# Side-chain swaps in a minibinder for a Flavobacterium sensor histidine kinase

The target, a Flavobacterium sensor histidine kinase or one domain of it: NSRKIAHGLLPPVLDKFGLHAGVEELCLEFNSSKLMSVNYENHVSFDILDNDRHLHVFRILQELMNNSLRHGKATVISILFENDKDGKICYYSDNGIGFDLTKYKNQKGLGMKNIESRVAFLKGTIAMNSSINNGISVVFNF

The starting minibinder, 66 residues long: MSELRKRVLETFKEFFEKGDPENILVIGSDGNPEPEYPESYLSAFKEFLEENLKEDEEEEKKKKKQ

A model of the two together, with the target as the first chain:
């Protein structure tokens, strides 16, 4: 039977080996394009029992990385997971063309509504900094 | 400290120290925009930055004395 469990959208590596392994695979996928370099470092221990929450982190990164490649013309992406006093934190940056956040605040394109919904599910906060020709810098906790 | 951590620290140091509020968007846990980033982000980041820069300085001094 080819029917899957509802929400069987977990990447297999994430499902079996947790968020760190899932993000490593995601980074390798983007690196294989030869159009950019994704640098990833993790200092957090992710509990595999929390994979339903970790899927949201994975999807946030996937959307951010797609934006960097398709819209930002970025050649470098940096991703860092760190522990924070209140939980876990992700730092994301790219060296792309960036965008004008004042215009973006009025029209939430580039998958931002999806990112905002996922951060809200995680009960976190997301902060973004960007301007034309200055790339994008994003930090969110979860 | 790794080179990635250095780049992240430098990138976000400028974000937090020199960022133009008009170029910053903060979305809170309720999904609504907030006017400023949380003070806890700044405090935690300053501690992170200071510890990693101090470690690099000690490593550089050891290399120079060898």
């Amino acid at each position: 039977n080819s029917r899957k469990i509802a929400h069987g959208l977990l990447p297999p590596v994430l499902d079996k080996f947790g968020l760190h392994a899932g993000v490593e695979e995601l980074c390798l996928e983007f690196n294989s394009s030869k159009l950019m370099s994704v640098n990833y470092e993790n200092h957090v221990s992710f509990d595999i029992l929390d994979n339903d929450r970790h899927l949201h982190v994975f999807r946030i990164l996937q959307e951010l990385m797609n934006n960097s490649l398709r819209h930002g013309k970025a050649t470098v992406i940096s991703i860092l997971f760190e522990n924070d006093k209140d939980g876990k934190i992700c730092y994301y940056s790219d060296n792309g063309i960036g965008f004008d956040l004042t215009k973006y605040k009025n029209q939430k394109g580039l998958g931002m509504k999806n990112i905002e919904s996922r951060v809200a599910f995680l009960k976190g906060t997301i902060a973004m900094n960007s301007s034309i020709n200055n790339g994008i810098s994003v930090v969110f906790n979860f | 400290m790794s080179e990635l951590r250095k780049r992240v620290l430098e990138t976000f140091k400028e974000f937090f120290e020199k960022g133009d509020p008009e170029n910053i968007l903060v979305i809170g846990s309720d999904g609504n925009p907030e006017p400023e980033y949380p003070e806890s982000y700044l405090s935690a980041f300053k501690e992170f930055l200071e510890e990693n820069l101090k470690e690099d300085e000690e490593e550089e001094k050891k290399k120079k004395k060898q």

The site lay mostly on the target's β-strands. The binder's first helix rested against target L80, Y91 and V139, with its second helix alongside. Its short strand formed backbone hydrogen bonds with target I126 and M128.

Every structure and outcome here was computed, and binding was never measured. Each mutant was compared with the baseline, the best design up to that point.

## S29P + N52L

Binder loop residue S29 touched target K123 and shared a backbone hydrogen bond with G124, while N52, in helix 2, had no lasting contact. The pair was predicted to be helpful and became the baseline. P29 lost the hydrogen bond but rested against both target residues. Proline may have stiffened the loop, or leucine may have steadied the helix.

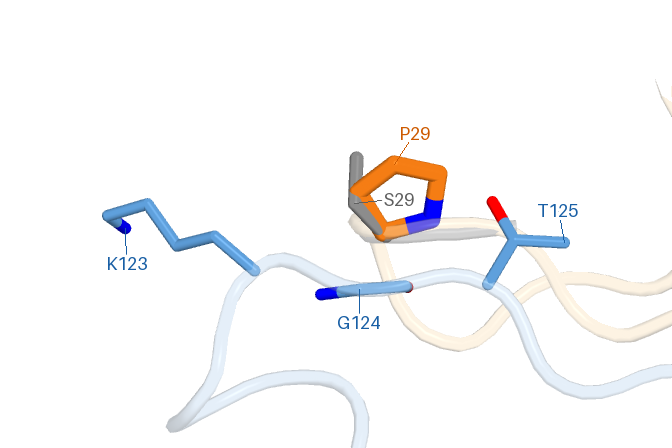
S29P beside target K123 and G124, with the old side chain gray, the new one orange and target residues blue. In every panel, a dashed line is a polar contact in that particular model; some don't hold up in repeat predictions, and the text doesn't count them.

## L4F + E34N

In helix 1, L4 lay against target N39, Y40, E41 and S78. The binder's loop residue E34 had no regular partner. This mutant outperformed the baseline in silico and replaced it. F4 covered the same patch, N34 stayed free, and binder L9 now reached target L80 and Y91. The broader ring may have seated the helix better, though the swaps were not separated.

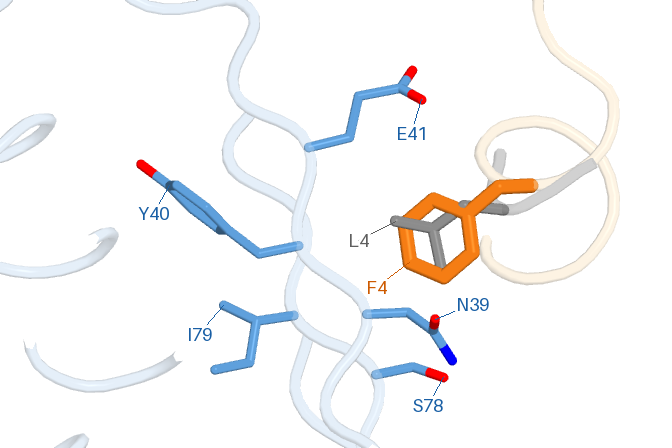
L4F with target N39, Y40, E41 and S78.

## I24L + L25I

On the binder strand, I24 met target N129, and L25 met target Y104, K105 and M128. The mutant was expected to be a weaker binder and was dropped. L24 only grazed the target, whereas I25 kept its backbone bond and traded target Y104 for L101. Looser packing at position 24 may have been the cost.

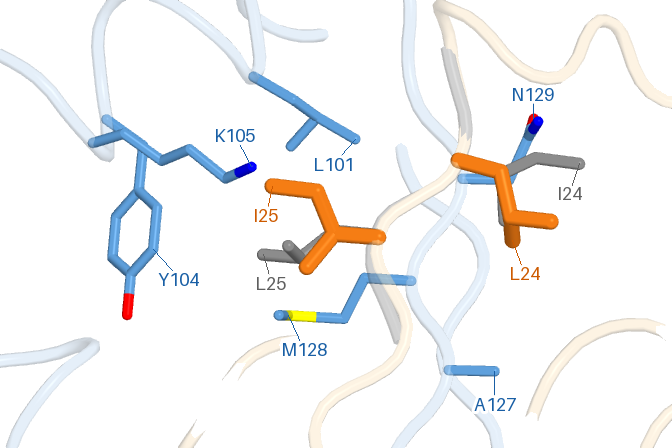
I24L and L25I near target L101, Y104, M128 and N129.

## F4D + R5Y + V8N + P29L

F4 covered the patch around target E41, R5 formed a salt bridge with target E82, V8 touched target L80 and Y91, and P29 touched target K123. By the model, this mutant was far less likely to bind, and it was discarded. It could not be placed reliably, so its contacts were unknown. Putting polar groups on the helix's hydrophobic face plausibly contributed.

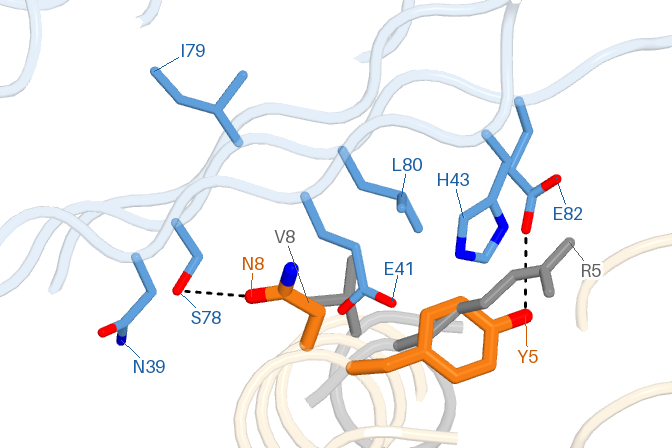
R5Y and V8N with target H43, L80 and E82.

## E51K + L52Y

In helix 2, E51 and L52 only brushed target K85 and E82, respectively. The swaps were predicted to weaken binding greatly and were not kept. Y52 hydrogen-bonded to target E82, K51 found no partner, and binder F4 lost target Y40. These small shifts did not explain so large an effect.

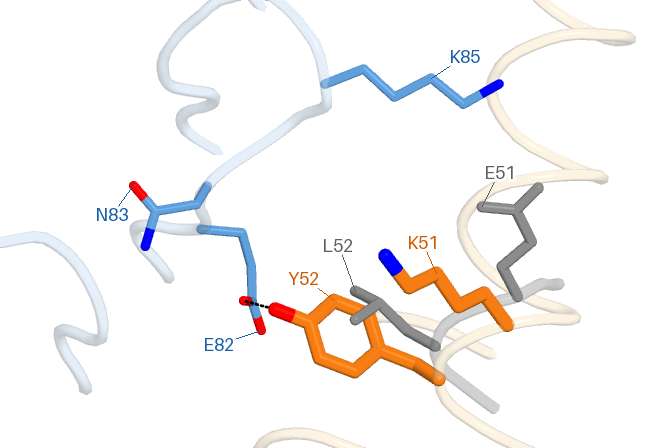
E51K and L52Y near target E82 and K85.

## Y41R + F45H

Two rings on binder helix 2 were replaced: Y41, on target T125, and F45, on target I89, V139 and N141. The mutant underperformed badly in silico, so the baseline stood. R41 formed a salt bridge with target D86, but H45 retained only I89. The new charge pair probably could not repay the lost hydrophobic packing.

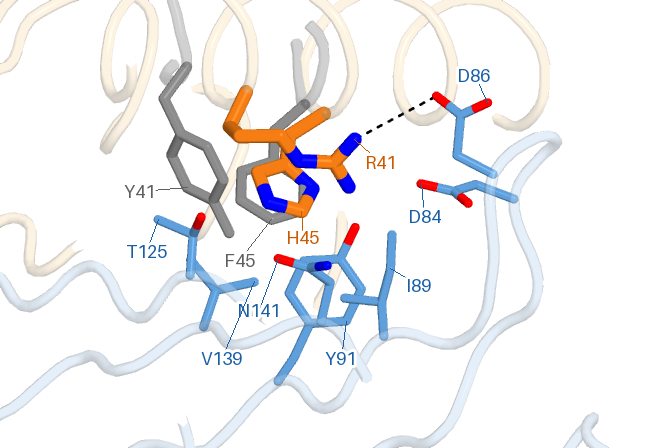
Y41R and F45H among target D86, I89, T125 and V139.

## L42F + F48M

Also in helix 2, L42 skimmed target A127, and F48 leaned on target N83, D84 and I89. The pair was predicted to be harmful and was set aside. F42 made no lasting contact, and M48 only grazed target N83 and Y91. Either poorly accommodated bulk at 42 or the flexible methionine could have been responsible.

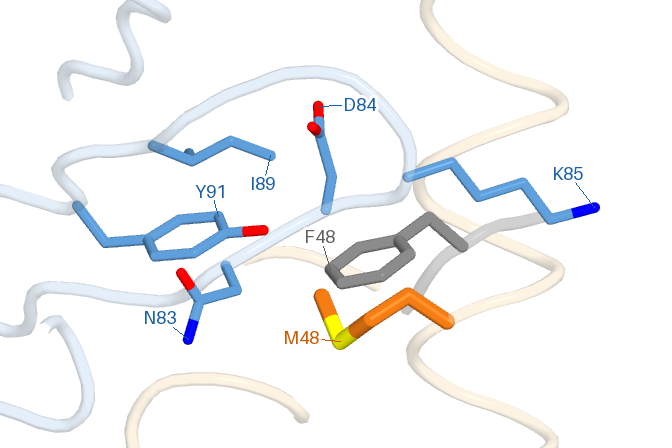
F48M beside target N83, D84, I89 and Y91.

## F15W + G28N + L42N

F15, in helix 1, covered target A127, M128, N129 and S137. Binder G28 and L42 touched the target only lightly. Weaker binding was predicted, and the baseline stayed. W15 added target V139, N28 remained marginal and N42 lost contact, while binder F4, F12 and L25 each lost a partner. The larger ring may have displaced its neighbors, or either asparagine may have disturbed the fold.

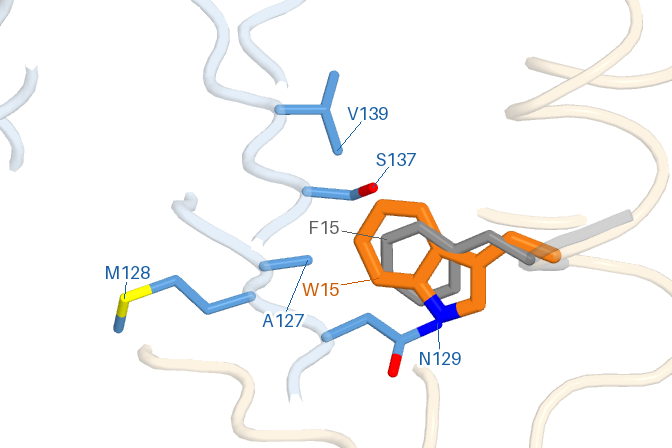
F15W against target A127, M128, N129, S137 and V139.

## F4L + L25R + Y41S + L52N

F4 sat on the patch around target E41, and L25 against target Y104, K105 and M128. Binder Y41 touched target T125, and L52 brushed target E82. This combination underperformed in silico and was dropped. R25 gained a salt bridge to target E116, and S41 a hydrogen bond to target T125. However, R25 lost target Y104, L4 lost target E41 and S78, and N52 had no partner. The polar gains apparently did not offset the lost packing.

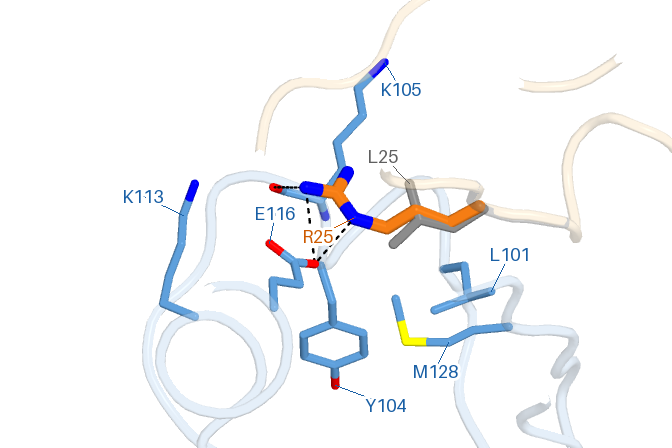
L25R with target Y104, K105, E116 and M128.

## L25I + L49V + K64G

L25 again started on target Y104, K105 and M128. In helix 2, L49 touched target Y91, and K64 had no stable contact. The mutant was expected to be a stronger binder and became the baseline. I25 exchanged target K105 for L101, V49 kept target Y91, and G64 stayed free. Isoleucine's β-branched shape suits strands and may have helped, which would point to I24L as the liability in I24L + L25I.

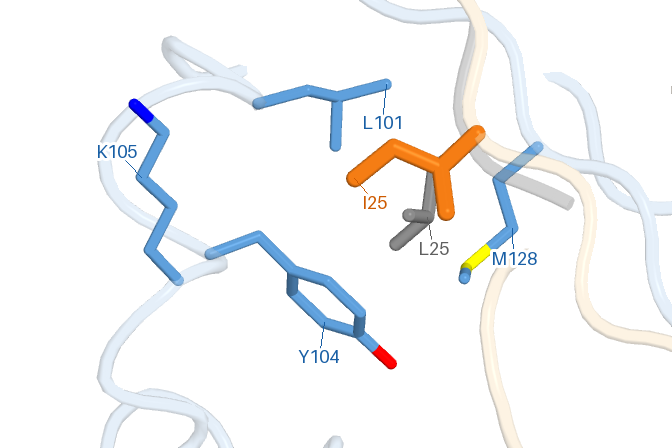
L25I among target L101, Y104, K105 and M128.

## R5H + F12I + F48H

R5 paired with target E82, and F48 lay along target E82 to D84 and I89. F12, in helix 1, spanned target Y91 to S93 and S137 to V139. The swaps were predicted to be very harmful, and none was kept. Both histidines made hydrogen bonds, but the salt bridge vanished and I12 reached only target Y91 and S137. Losing a ring that bridged two strands was a likely contributor.

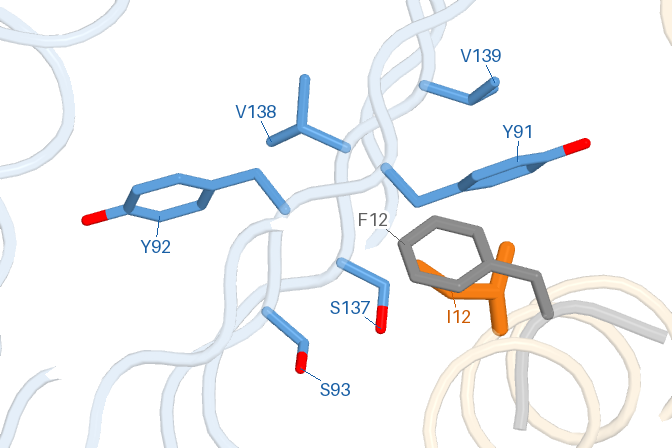
F12I over target Y91, S93, S137 and V139.

## T11Q + V26I + A44P + F48A

Binder T11 and A44 had no regular partners, V26 touched target A127, and F48 lay along target E82 to D84 and I89. By the model, this mutant was more likely to bind, and all four swaps were carried forward. Q11 hydrogen-bonded to target S137, I26 and A48 made glancing contacts, and P44 made none. Binder F45 gained target I89. Proline usually disrupts helices, but here it and the small alanine may have let helix 2 resettle.

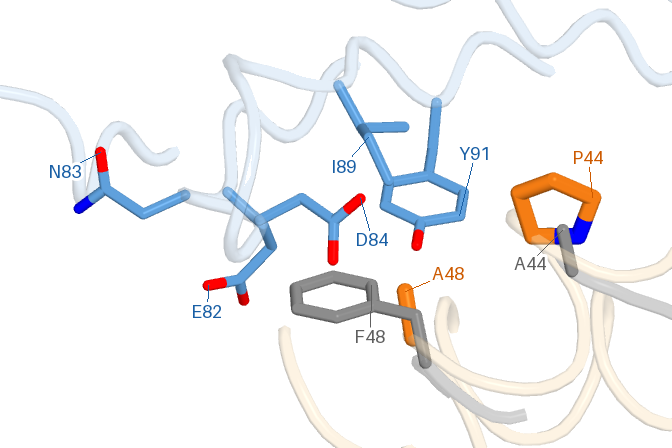
F48A and A44P near target D84, I89 and Y91.

## V8Y + G19H

V8 touched target L80, while binder G19 sat free in a loop. The pair was predicted to weaken binding and was left behind. Y8 made hydrogen bonds to target S78 and S93, and H19 stayed free, but binder Q11, F12 and F15 each lost a contact. Tyrosine may have gained its reach by crowding the rest of the helix.

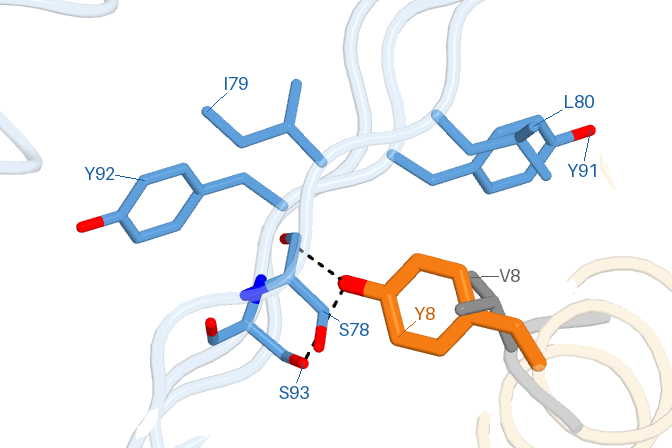
V8Y with target S78, L80, Y91 and S93.

## S2H + V8L + F16M + I24Q

S2 hydrogen-bonded to target E41, and binder V8, F16 and I24 touched target L80, V139 and N129, respectively. The mutant underperformed in silico, leaving the baseline unchanged. L8 added target S78 and Y91, and Q24 kept its partner, but H2 lost the hydrogen bond and M16 lost contact. Those losses may have outweighed the extra packing at position 8.

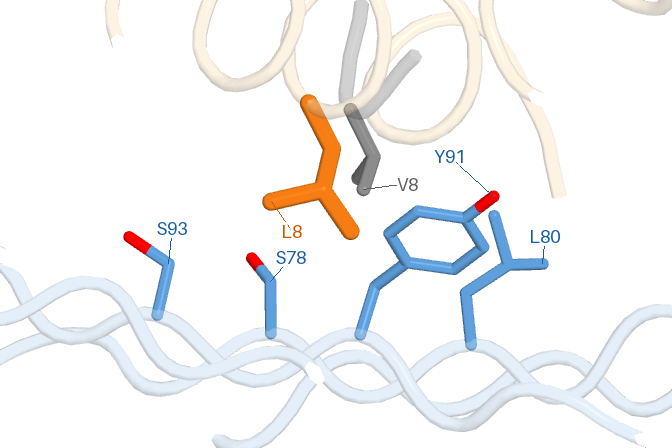
V8L beside target S78, L80 and Y91.

## I26P + F45L

I26 skimmed target T125 to A127, and F45 covered target I89, T125 and V139 to N141. A much weaker binder was expected from these swaps, and both were rejected. P26 grazed only target I126, L45 lost target I89 and F140, and binder N23 lost its backbone bond to target S130. Proline probably distorted the strand, while leucine filled less space than the ring.

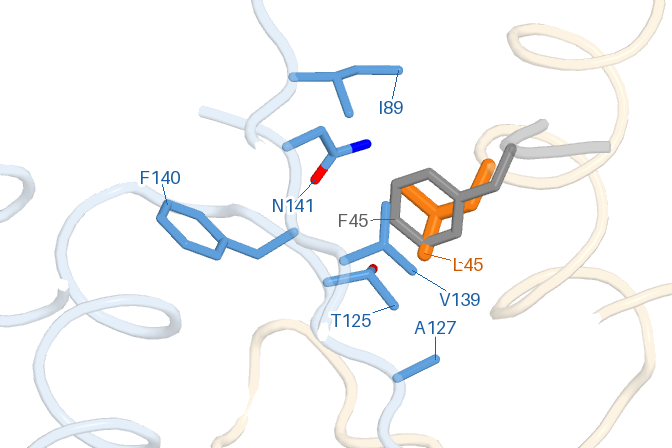
F45L among target I89, T125, V139, F140 and N141.

## F4L + F12L

F4 touched target N39, E41 and S78, and F12 spanned the target strands carrying Y91 and V139. The model made this mutant far less likely to bind, so both rings stayed. L4 held its patch and added target Y40, but L12 kept only target Y91, and binder V8 and F15 also lost contacts. As with F12I, the pattern suggested that a smaller aliphatic side chain could not replace the ring at 12.

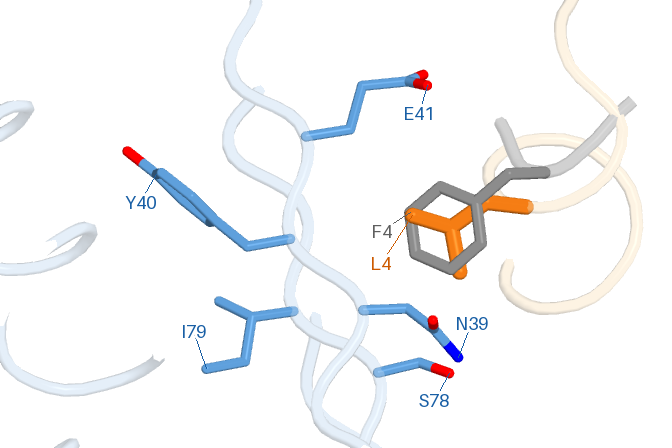
F4L against target N39, Y40, E41 and S78.

## R5Y + I25L + I27K + V49L

R5 paired with target E82, and V49 touched target Y91. On the strand, I25 met target L101, Y104 and M128, and I27 met target E116 and I126. The set was predicted to weaken binding sharply and was discarded. Y5 replaced the salt bridge with a hydrogen bond, L25 lost target L101, and L49 loosened. K27 kept its contacts but formed no salt bridge with target E116. Several modest losses may have added up.

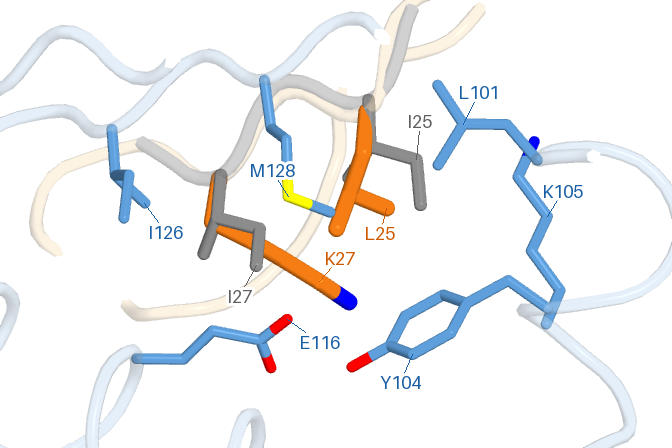
I25L and I27K with target L101, Y104, E116, I126 and M128.

## The final design

The best design combined L4F + T11Q + L25I + V26I + S29P + E34N + A44P + F48A + L49V + N52L + K64G. It was expected to be a far stronger binder than the start, and its interface was modelled with confidence.

Its sequence: MSEFRKRVLEQFKEFFEKGDPENIIIIGPDGNPNPEYPESYLSPFKEAVEELLKEDEEEEKKKGKQ

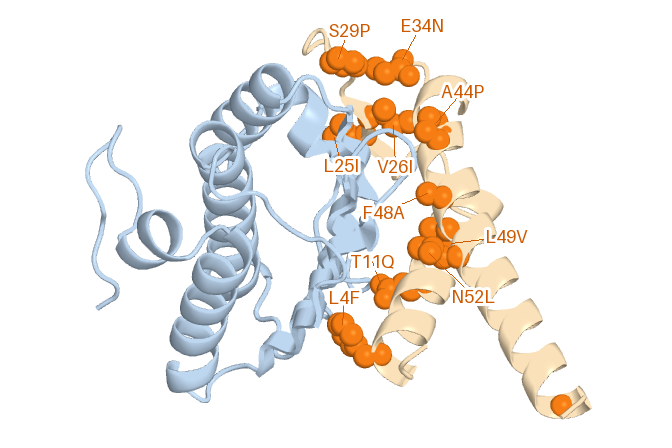
The final complex, with the target pale blue, the binder pale orange and side chains that differ from the start as orange spheres.

## What this target wants from a binder

Because the swaps came in groups, preferences at single positions remain inferences. The predictions favored phenylalanines at binder positions 4, 12, 15 and 45, laid across the target's strands. Every mutant that replaced F12 or F45 fared far worse in silico. Around those rings, the favored design had a compact valine at 8, arginine at 5 for target E82, and glutamine at 11 for target S137.

On the binder strand, the predictions favored β-branched hydrophobic residues at 24 to 27, with backbone pairing to target I126 and M128. Position 48 did not need a ring. They argued against proline within the strand, extra bulk at 8 or 15, and giving up hydrophobic packing for a new hydrogen bond or salt bridge.